# Tuning a minibinder against a DUF1491 family protein

The target is a bacterial protein of the DUF1491 family. Its binding site combines one face of a helix, a neighboring loop rich in aromatic residues, and part of a strand.

Target sequence: MSDRLPVHIQIDAVLKKCTESGVFFYVPQRGDPHTGTILLKVSDTKGQCKLLSQMRDMDDNLTWFNVLGADIVADADADSYITQSKNIDPDQWIIEIEDASLQNPFDLG

Starting binder, 67 residues: NPPPIYKRYEFEGRIYSLKFVQEGDEYYADVQDAEDILREGKTFRLDKAPEDVTDEDIEDLIREFNQ

Here is the predicted structure of the unmutated complex.
């Protein structure tokens, strides 16, 4: 019996907290509700962002990785990557969030 | 093309996420239910540039989205 939470429940919980806090989000792509991975853009609204992917490590823990190899990237580079990802993996969730401090709402510590 | 314009909008007690896009001479609005991430969004053609969209235009888009 699987102990994994369906990913849509994690996403819904986090985005409801964003809504309650007045934090804007947009969902360019809704992925597989049970097993989809998450591609997350966190924009500072000033042309820079983090572009992060959530994947399971070999201990089955969810871990966040910098997709373009750098902690901070230009919005244009992140947007280009997102456009390509939509063409490749329809099961992936793509989520965009605006946060001036560039915090990942899925990984607040 | 100019960058998209994003807007959070509360209408009749519910939160929506909107994205306004210009592609060449054509304009579009994407509407999403921010309170139900499993609900599919909808794309509408606009008759005006994103910077000219009013609150009434947004509310009309949301009403059509909910039909």
């Amino acid at each position: 019996m699987s102990d994994r939470l369906p990913v849509h429940i994690q996403i819904d919980a986090v985005l409801k907290k964003c809504t309650e806090s007045g934090v804007f989000f947009y969902v360019p792509q809704r992925g597989d509700p049970h097993t989809g991975t998450i591609l997350l853009k966190v924009s500072d609204t000033k042309g820079q962002c983090k572009l992060l992917s959530q994947m399971r490590d070999m201990d089955d823990n969810l871990t966040w990785f910098n997709v373009l190899g750098a902690d901070i990237v230009a919005d244009a580079d992140a947007d280009s990557y997102i456009t390509q990802s939509k063409n490749i993996d329809p099961d992936q969730w793509i989520i965009e969030i605006e946060d001036a401090s560039l915090q990942n709402p899925f990984d607040l510590g | 093309n100019p960058p998209p314009i994003y807007k959070r909008y509360e209408f009749e007690g519910r939160i929506y996420s909107l994205k306004f896009v210009q592609e060449g001479d054509e304009y579009y609005a994407d509407v999403q239910d921010a309170e139900d991430i499993l609900r599919e969004g909808k794309t509408f053609r606009l008759d005006k540039a994103p910077e000219d969209v009013t609150d009434e235009d947004i509310e009309d888009l949301i009403r059509e989205f909910n039909q």

The binder's strands lie against the target loop around F24 and Y26, while a binder loop reaches toward the target's H8, I11, D12 and W93. All structures and effects described here come from computational prediction, not measurement. Each mutant is made from the incumbent, the best design so far, and compared with it.

## 1. E to W at position 40

What would you expect E to W at binder position 40 to do to binding? Probably weaken it.

In the incumbent, this loop glutamate rests against the target's R30. With tryptophan, the binder has no reliably predicted placement. A negative side chain may suit the positive arginine better than a bulky, neutral ring does.

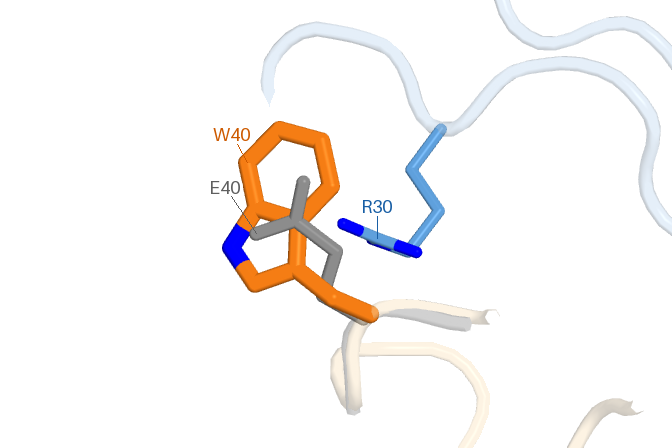
E to W at position 40 is shown with the old side chain in gray, the new one in orange and the target's R30 in blue. Only one of the repeated predictions is pictured each time, with dashes for its possible hydrogen bonds; the description keeps to bonds found in a majority of the models.

## 2. Q to V at position 32

Does Q to V at position 32 improve or worsen binding? It is predicted to worsen it greatly.

From the binder's third strand, Q32 lies against target Y26 and V27 and hydrogen bonds to the V27 backbone. Valine is shorter and its side chain cannot make that bond, which may be why the mutant's binding arrangement is uncertain.

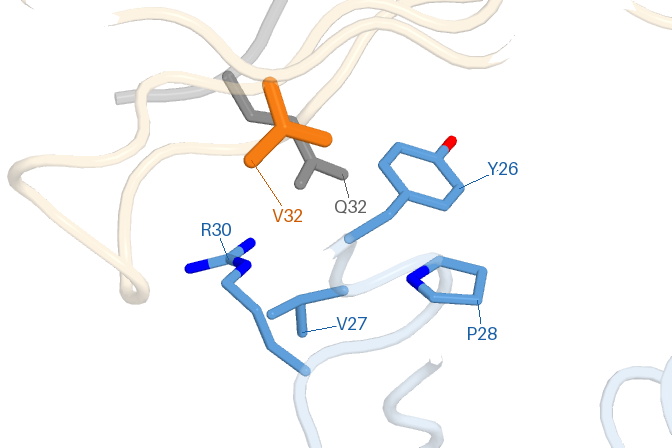
Q to V at position 32, with target Y26, V27, P28 and R30.

## 3. R to K at position 8

If we introduce R to K at position 8, should the binder improve? No, expect a decline.

Both side chains reach from the first strand to target F24. The mutant even adds contact between binder Y6 and target E98, and a backbone hydrogen bond between binder L38 and target R30. The contacts do not explain the loss.

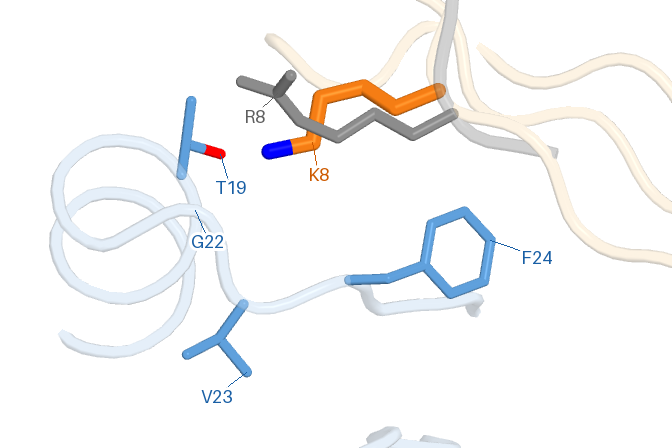
R to K at position 8, with target T19, G22, V23 and F24.

## 4. I to N at position 37

How might I to N at position 37 affect binding strength? It probably weakens it severely.

The binder's loop residue I37 nestles against target I11, D12 and W93. Asparagine is similar in size but polar, and leaves no dependable model of the complex. This largely nonpolar patch probably offers an amide little in return for shedding water.

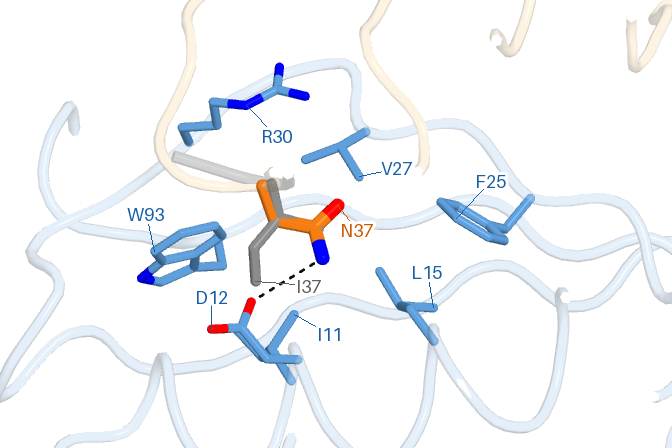
I to N at position 37, with target residues including I11, D12, L15 and W93.

## 5. E to R at position 40

Can you tell whether E to R at position 40 helps or harms binding? The prediction is that it harms it.

Where glutamate meets target R30, arginine brings like charges together. Repulsion plausibly outweighs the backbone hydrogen bond gained between binder L38 and target R30. Like tryptophan, arginine also removes the complementary negative charge.

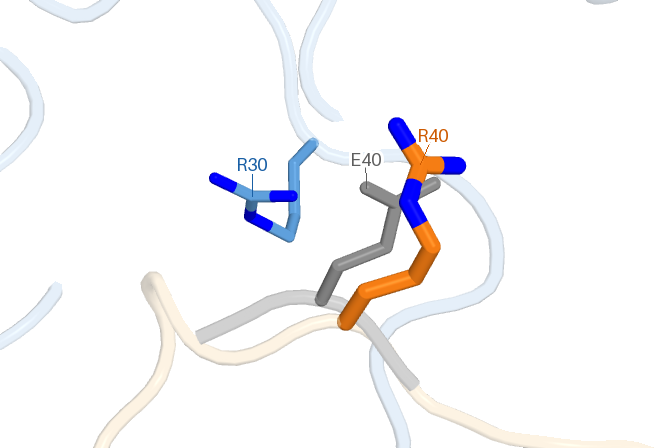
E to R at position 40, beside target R30.

## 6. L to Y at position 18

Should we expect a better binder from L to Y at position 18? No, a decline is predicted.

L18, on the binder's second strand, only grazes target F24, yet the mutant cannot be placed on the target with confidence. Direct contacts explain little; perhaps the larger ring disturbs the binder's own packing.

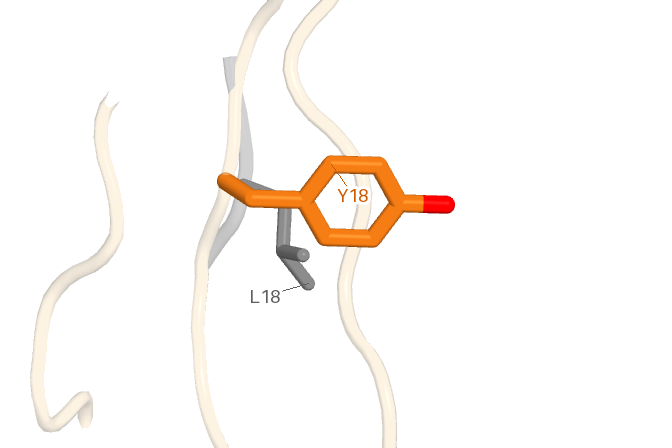
L to Y at position 18, with no target residue near enough to draw.

## 7. I to T at position 15

What, if anything, does I to T at position 15 do to binding? It probably weakens it.

I15, also on the second strand, leans on target T19. The smaller, more polar threonine keeps no lasting contact with the target. A new salt bridge between binder K19 and target E96 apparently fails to compensate.

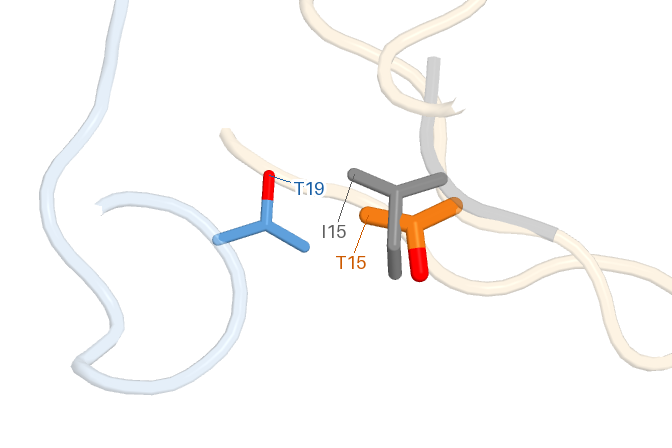
I to T at position 15, beside target T19.

## 8. I to R at position 15

Is binding better or worse with I to R at position 15? It is predicted to be worse.

Arginine keeps the contact with target T19, while binder R8 reaches target G22 and binder L38 gains a backbone hydrogen bond with target R30. Contacts alone do not account for the decline. Together with threonine, this suggests a preference for a nonpolar side chain here.

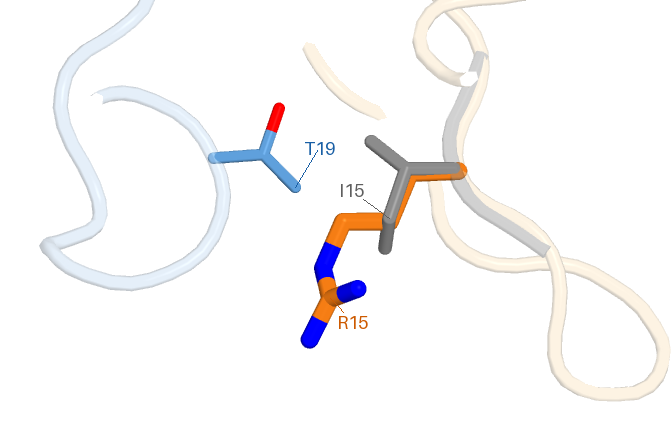
I to R at position 15, beside target T19.

## 9. E to P at position 35

If we make the change E to P at position 35, should binding improve? No, expect a steep decline.

The binder's E35 merely brushes target K16, but with proline no convincing complex emerges. Proline restricts the backbone and lacks an amide hydrogen, so it may distort the loop that presents binder I37 and L38.

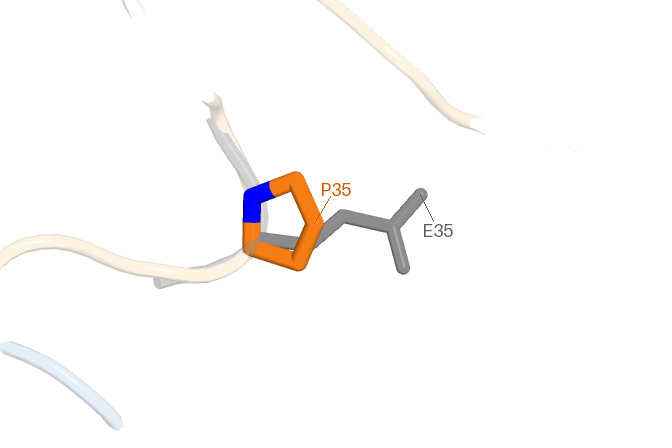
E to P at position 35, with no target residue within drawing range.

## 10. A to L at position 34

What effect would you expect from A to L at position 34? Probably weaker binding.

In the same binder loop, A34 sets its methyl group against target F25. Leucine leaves the binder's position in doubt, possibly because there is too little room for it. The starting design remains the incumbent.

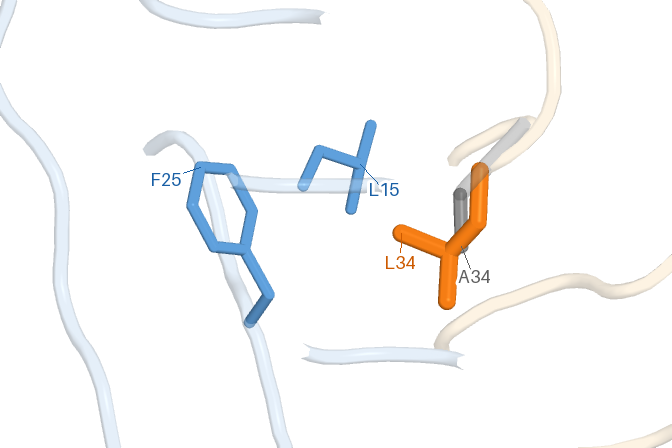
A to L at position 34, with target L15 and F25.

## 11. L to F at position 38

Does L to F at position 38 improve or worsen binding? It is predicted to improve it, and this mutant becomes the incumbent.

Leucine touches target H8 and W93; phenylalanine keeps both and adds D12. Binder R8 now meets target G22, and binder A34 gains a backbone hydrogen bond to target T19. Binder I37 trades target W93 for L15, and binder E40 leaves target R30. The broad aromatic ring may fit better beside histidine and tryptophan, helping the loop settle against the helix.

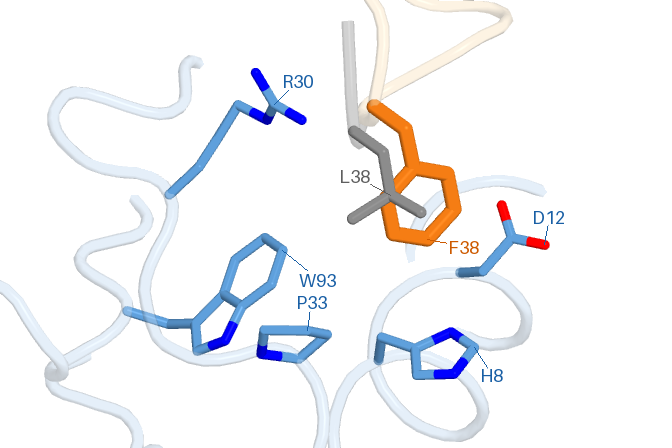
L to F at position 38, with target H8, D12, R30, P33 and W93.

## 12. I to L at position 37

Would I to L at position 37 give a better binder? No, expect a large decline.

In the new incumbent, I37 contacts target I11, D12, L15 and F25, with a backbone hydrogen bond to R30. Leucine keeps all but F25, and the bond from binder A34 to target T19 disappears. Since the side chains are isomers, the placement of the branch seems to matter.

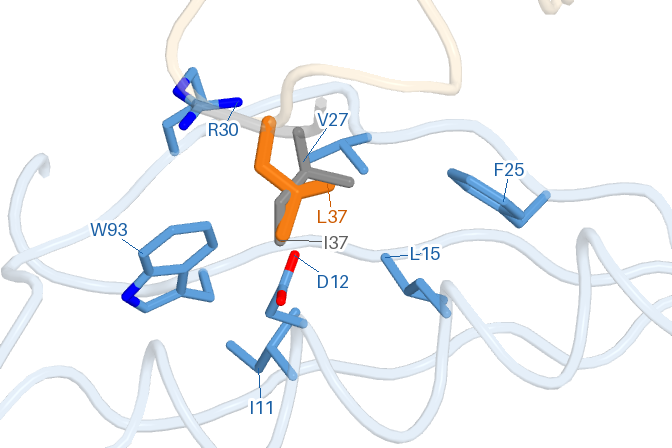
I to L at position 37, with target residues including I11, D12, L15 and F25.

## 13. F to T at position 38

How would you expect binding to respond to F to T at position 38? It probably weakens sharply.

The binder's F38 spans target H8, D12 and W93, whereas threonine yields no trustworthy bound structure. A small polar side chain presumably cannot cover the surface that leucine, and more fully phenylalanine, can reach.

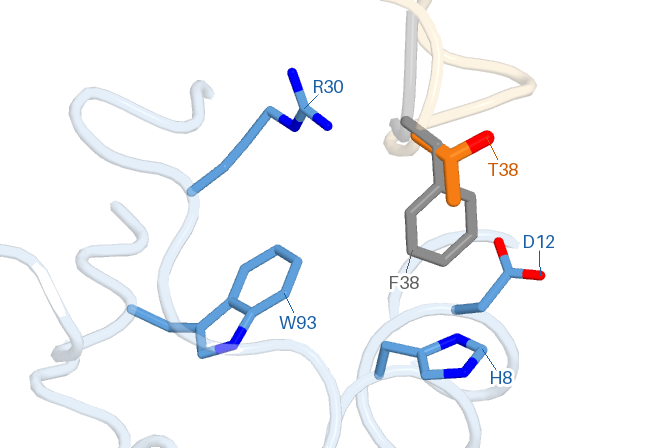
F to T at position 38, with target H8, D12, R30 and W93.

## 14. L to F at position 18

Will L to F at position 18 strengthen or weaken binding? It is predicted to weaken it greatly.

Either residue only skims target F24. Elsewhere, binder I37 regains target W93 but loses its backbone hydrogen bond to R30, and binder D30 loses its hydrogen bond to target Y26. As with tyrosine, a ring here may act indirectly by shifting the binder's strands.

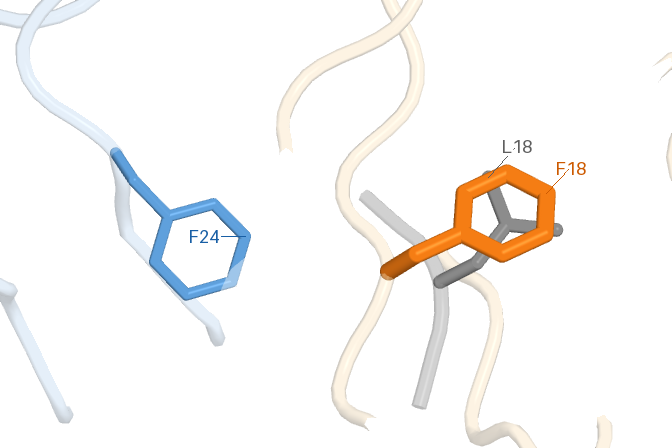
L to F at position 18, beside target F24.

## 15. I to M at position 37

If we introduce I to M at position 37, should we expect a gain? No, a large loss is predicted.

Methionine keeps target I11, D12 and L15 and adds H8 and W93, but gives up F25 and the backbone bond to R30. Binder E40 returns to target R30, while binder S17 parts from target F24. Like leucine, methionine misses F25, suggesting that isoleucine's shape matters beyond its nonpolar character.

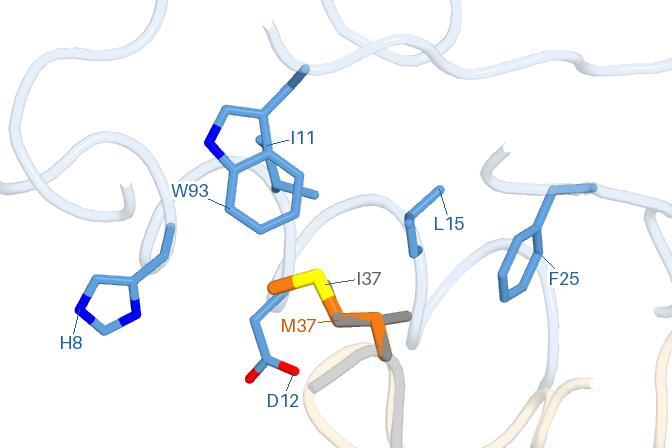
I to M at position 37, with target H8, I11, D12, L15, F25 and W93.

## 16. E to N at position 35

What would E to N at position 35 do to binding strength? Probably increase it, so the change joins F38 in the incumbent.

Both residues make only glancing contact with target T19, and binder I37 loses its backbone hydrogen bond to target R30. The contacts leave the gain unexplained. Asparagine tolerates backbone angles that proline forbids and glutamate disfavors, which might suit this loop.

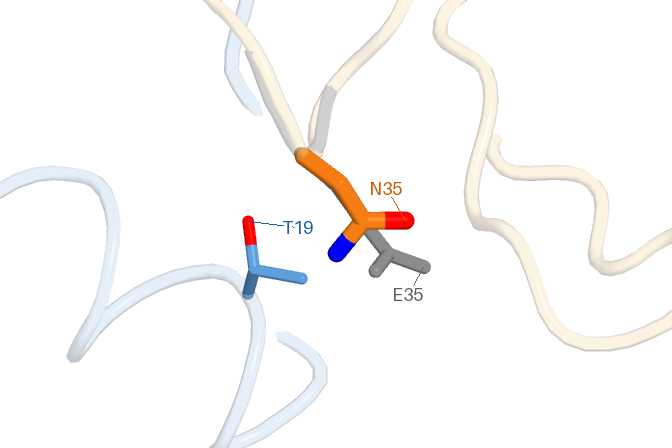
E to N at position 35, beside target T19.

## 17. D to K at position 47

Can you tell whether D to K at position 47 improves or worsens binding? Neither; it looks neutral in the prediction, and the incumbent stays.

Neither side chain at this binder loop position engages the target consistently, which probably explains why reversing the charge matters so little.

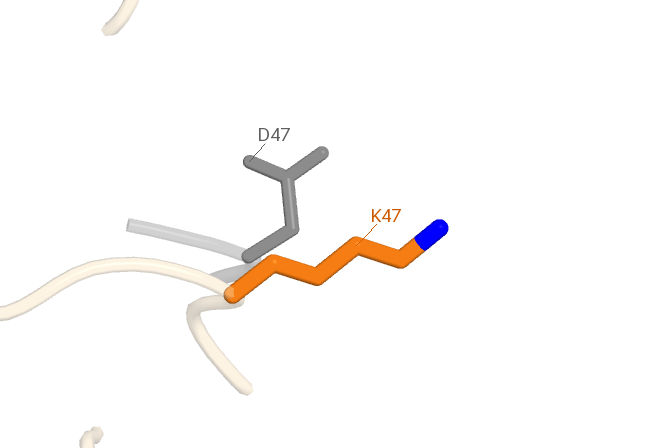
D to K at position 47, with no target residue near enough to draw.

## 18. V to E at position 21

Should V to E at position 21 improve the binder? Yes, improvement is expected, and the change is kept.

On the binder's second strand, neither valine nor glutamate holds a contact with the target, so the interface offers no explanation. An effect on the binder's own structure or overall charge is possible.

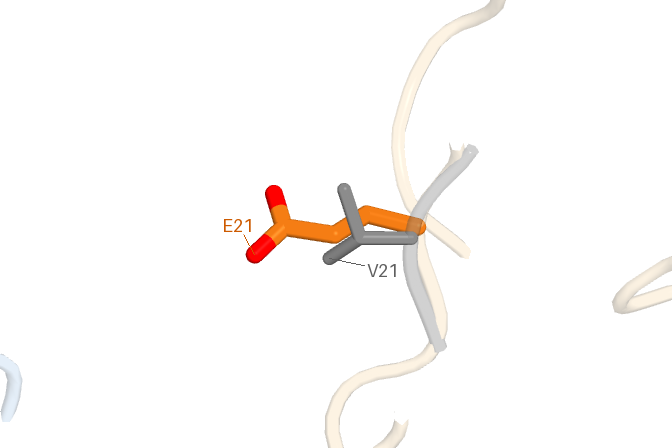
V to E at position 21, with no target residue within drawing range.

## The resulting design

The best design carries L to F at position 38, E to N at position 35 and V to E at position 21. It is predicted to bind far better than the start, and its interface is modelled with confidence.

Final sequence: NPPPIYKRYEFEGRIYSLKFEQEGDEYYADVQDANDIFREGKTFRLDKAPEDVTDEDIEDLIREFNQ

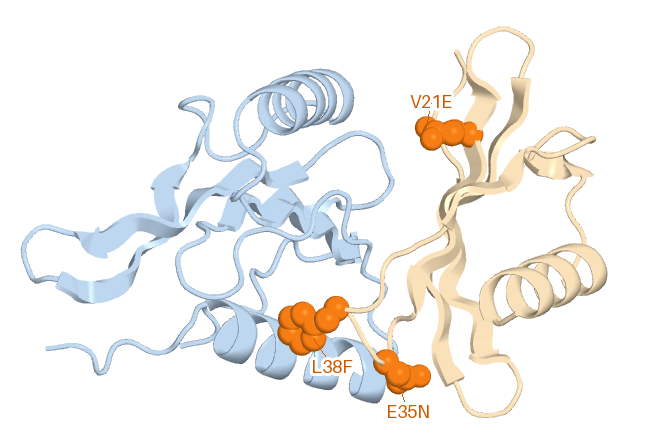
The whole final complex, with the target pale blue, the binder pale orange and the side chains that differ from the start as orange spheres.

## What this target wants from a binder

At the target's helix, the predictions favor a closely fitted nonpolar binder loop. Position 37 prefers isoleucine, against target I11, D12, L15 and F25. Position 38 does best with phenylalanine, across target H8, D12 and W93. A small alanine at 34 sits on target F25 while its backbone bonds to T19, and asparagine is favored at 35.

Along the binder's strands, the predictions favor glutamine at 32 for its hydrogen bond to the target's V27 backbone, isoleucine at 15 against target T19, and arginine at 8, which in the final model bonds to the T19 backbone and touches G22. Binder Y6, S17, K19 and D30 gather around target F24 and Y26, with hydrogen bonds to target E96, F25 and Y26, although no mutant tests them.

The predictions argue against polar replacements at binder positions 15, 37 and 38, extra bulk at 34, proline at 35, aromatic rings at 18, and tryptophan or arginine at 40, beside target R30. They also call for care with conservative changes, since even leucine or methionine at 37 and lysine at 8 are expected to weaken binding.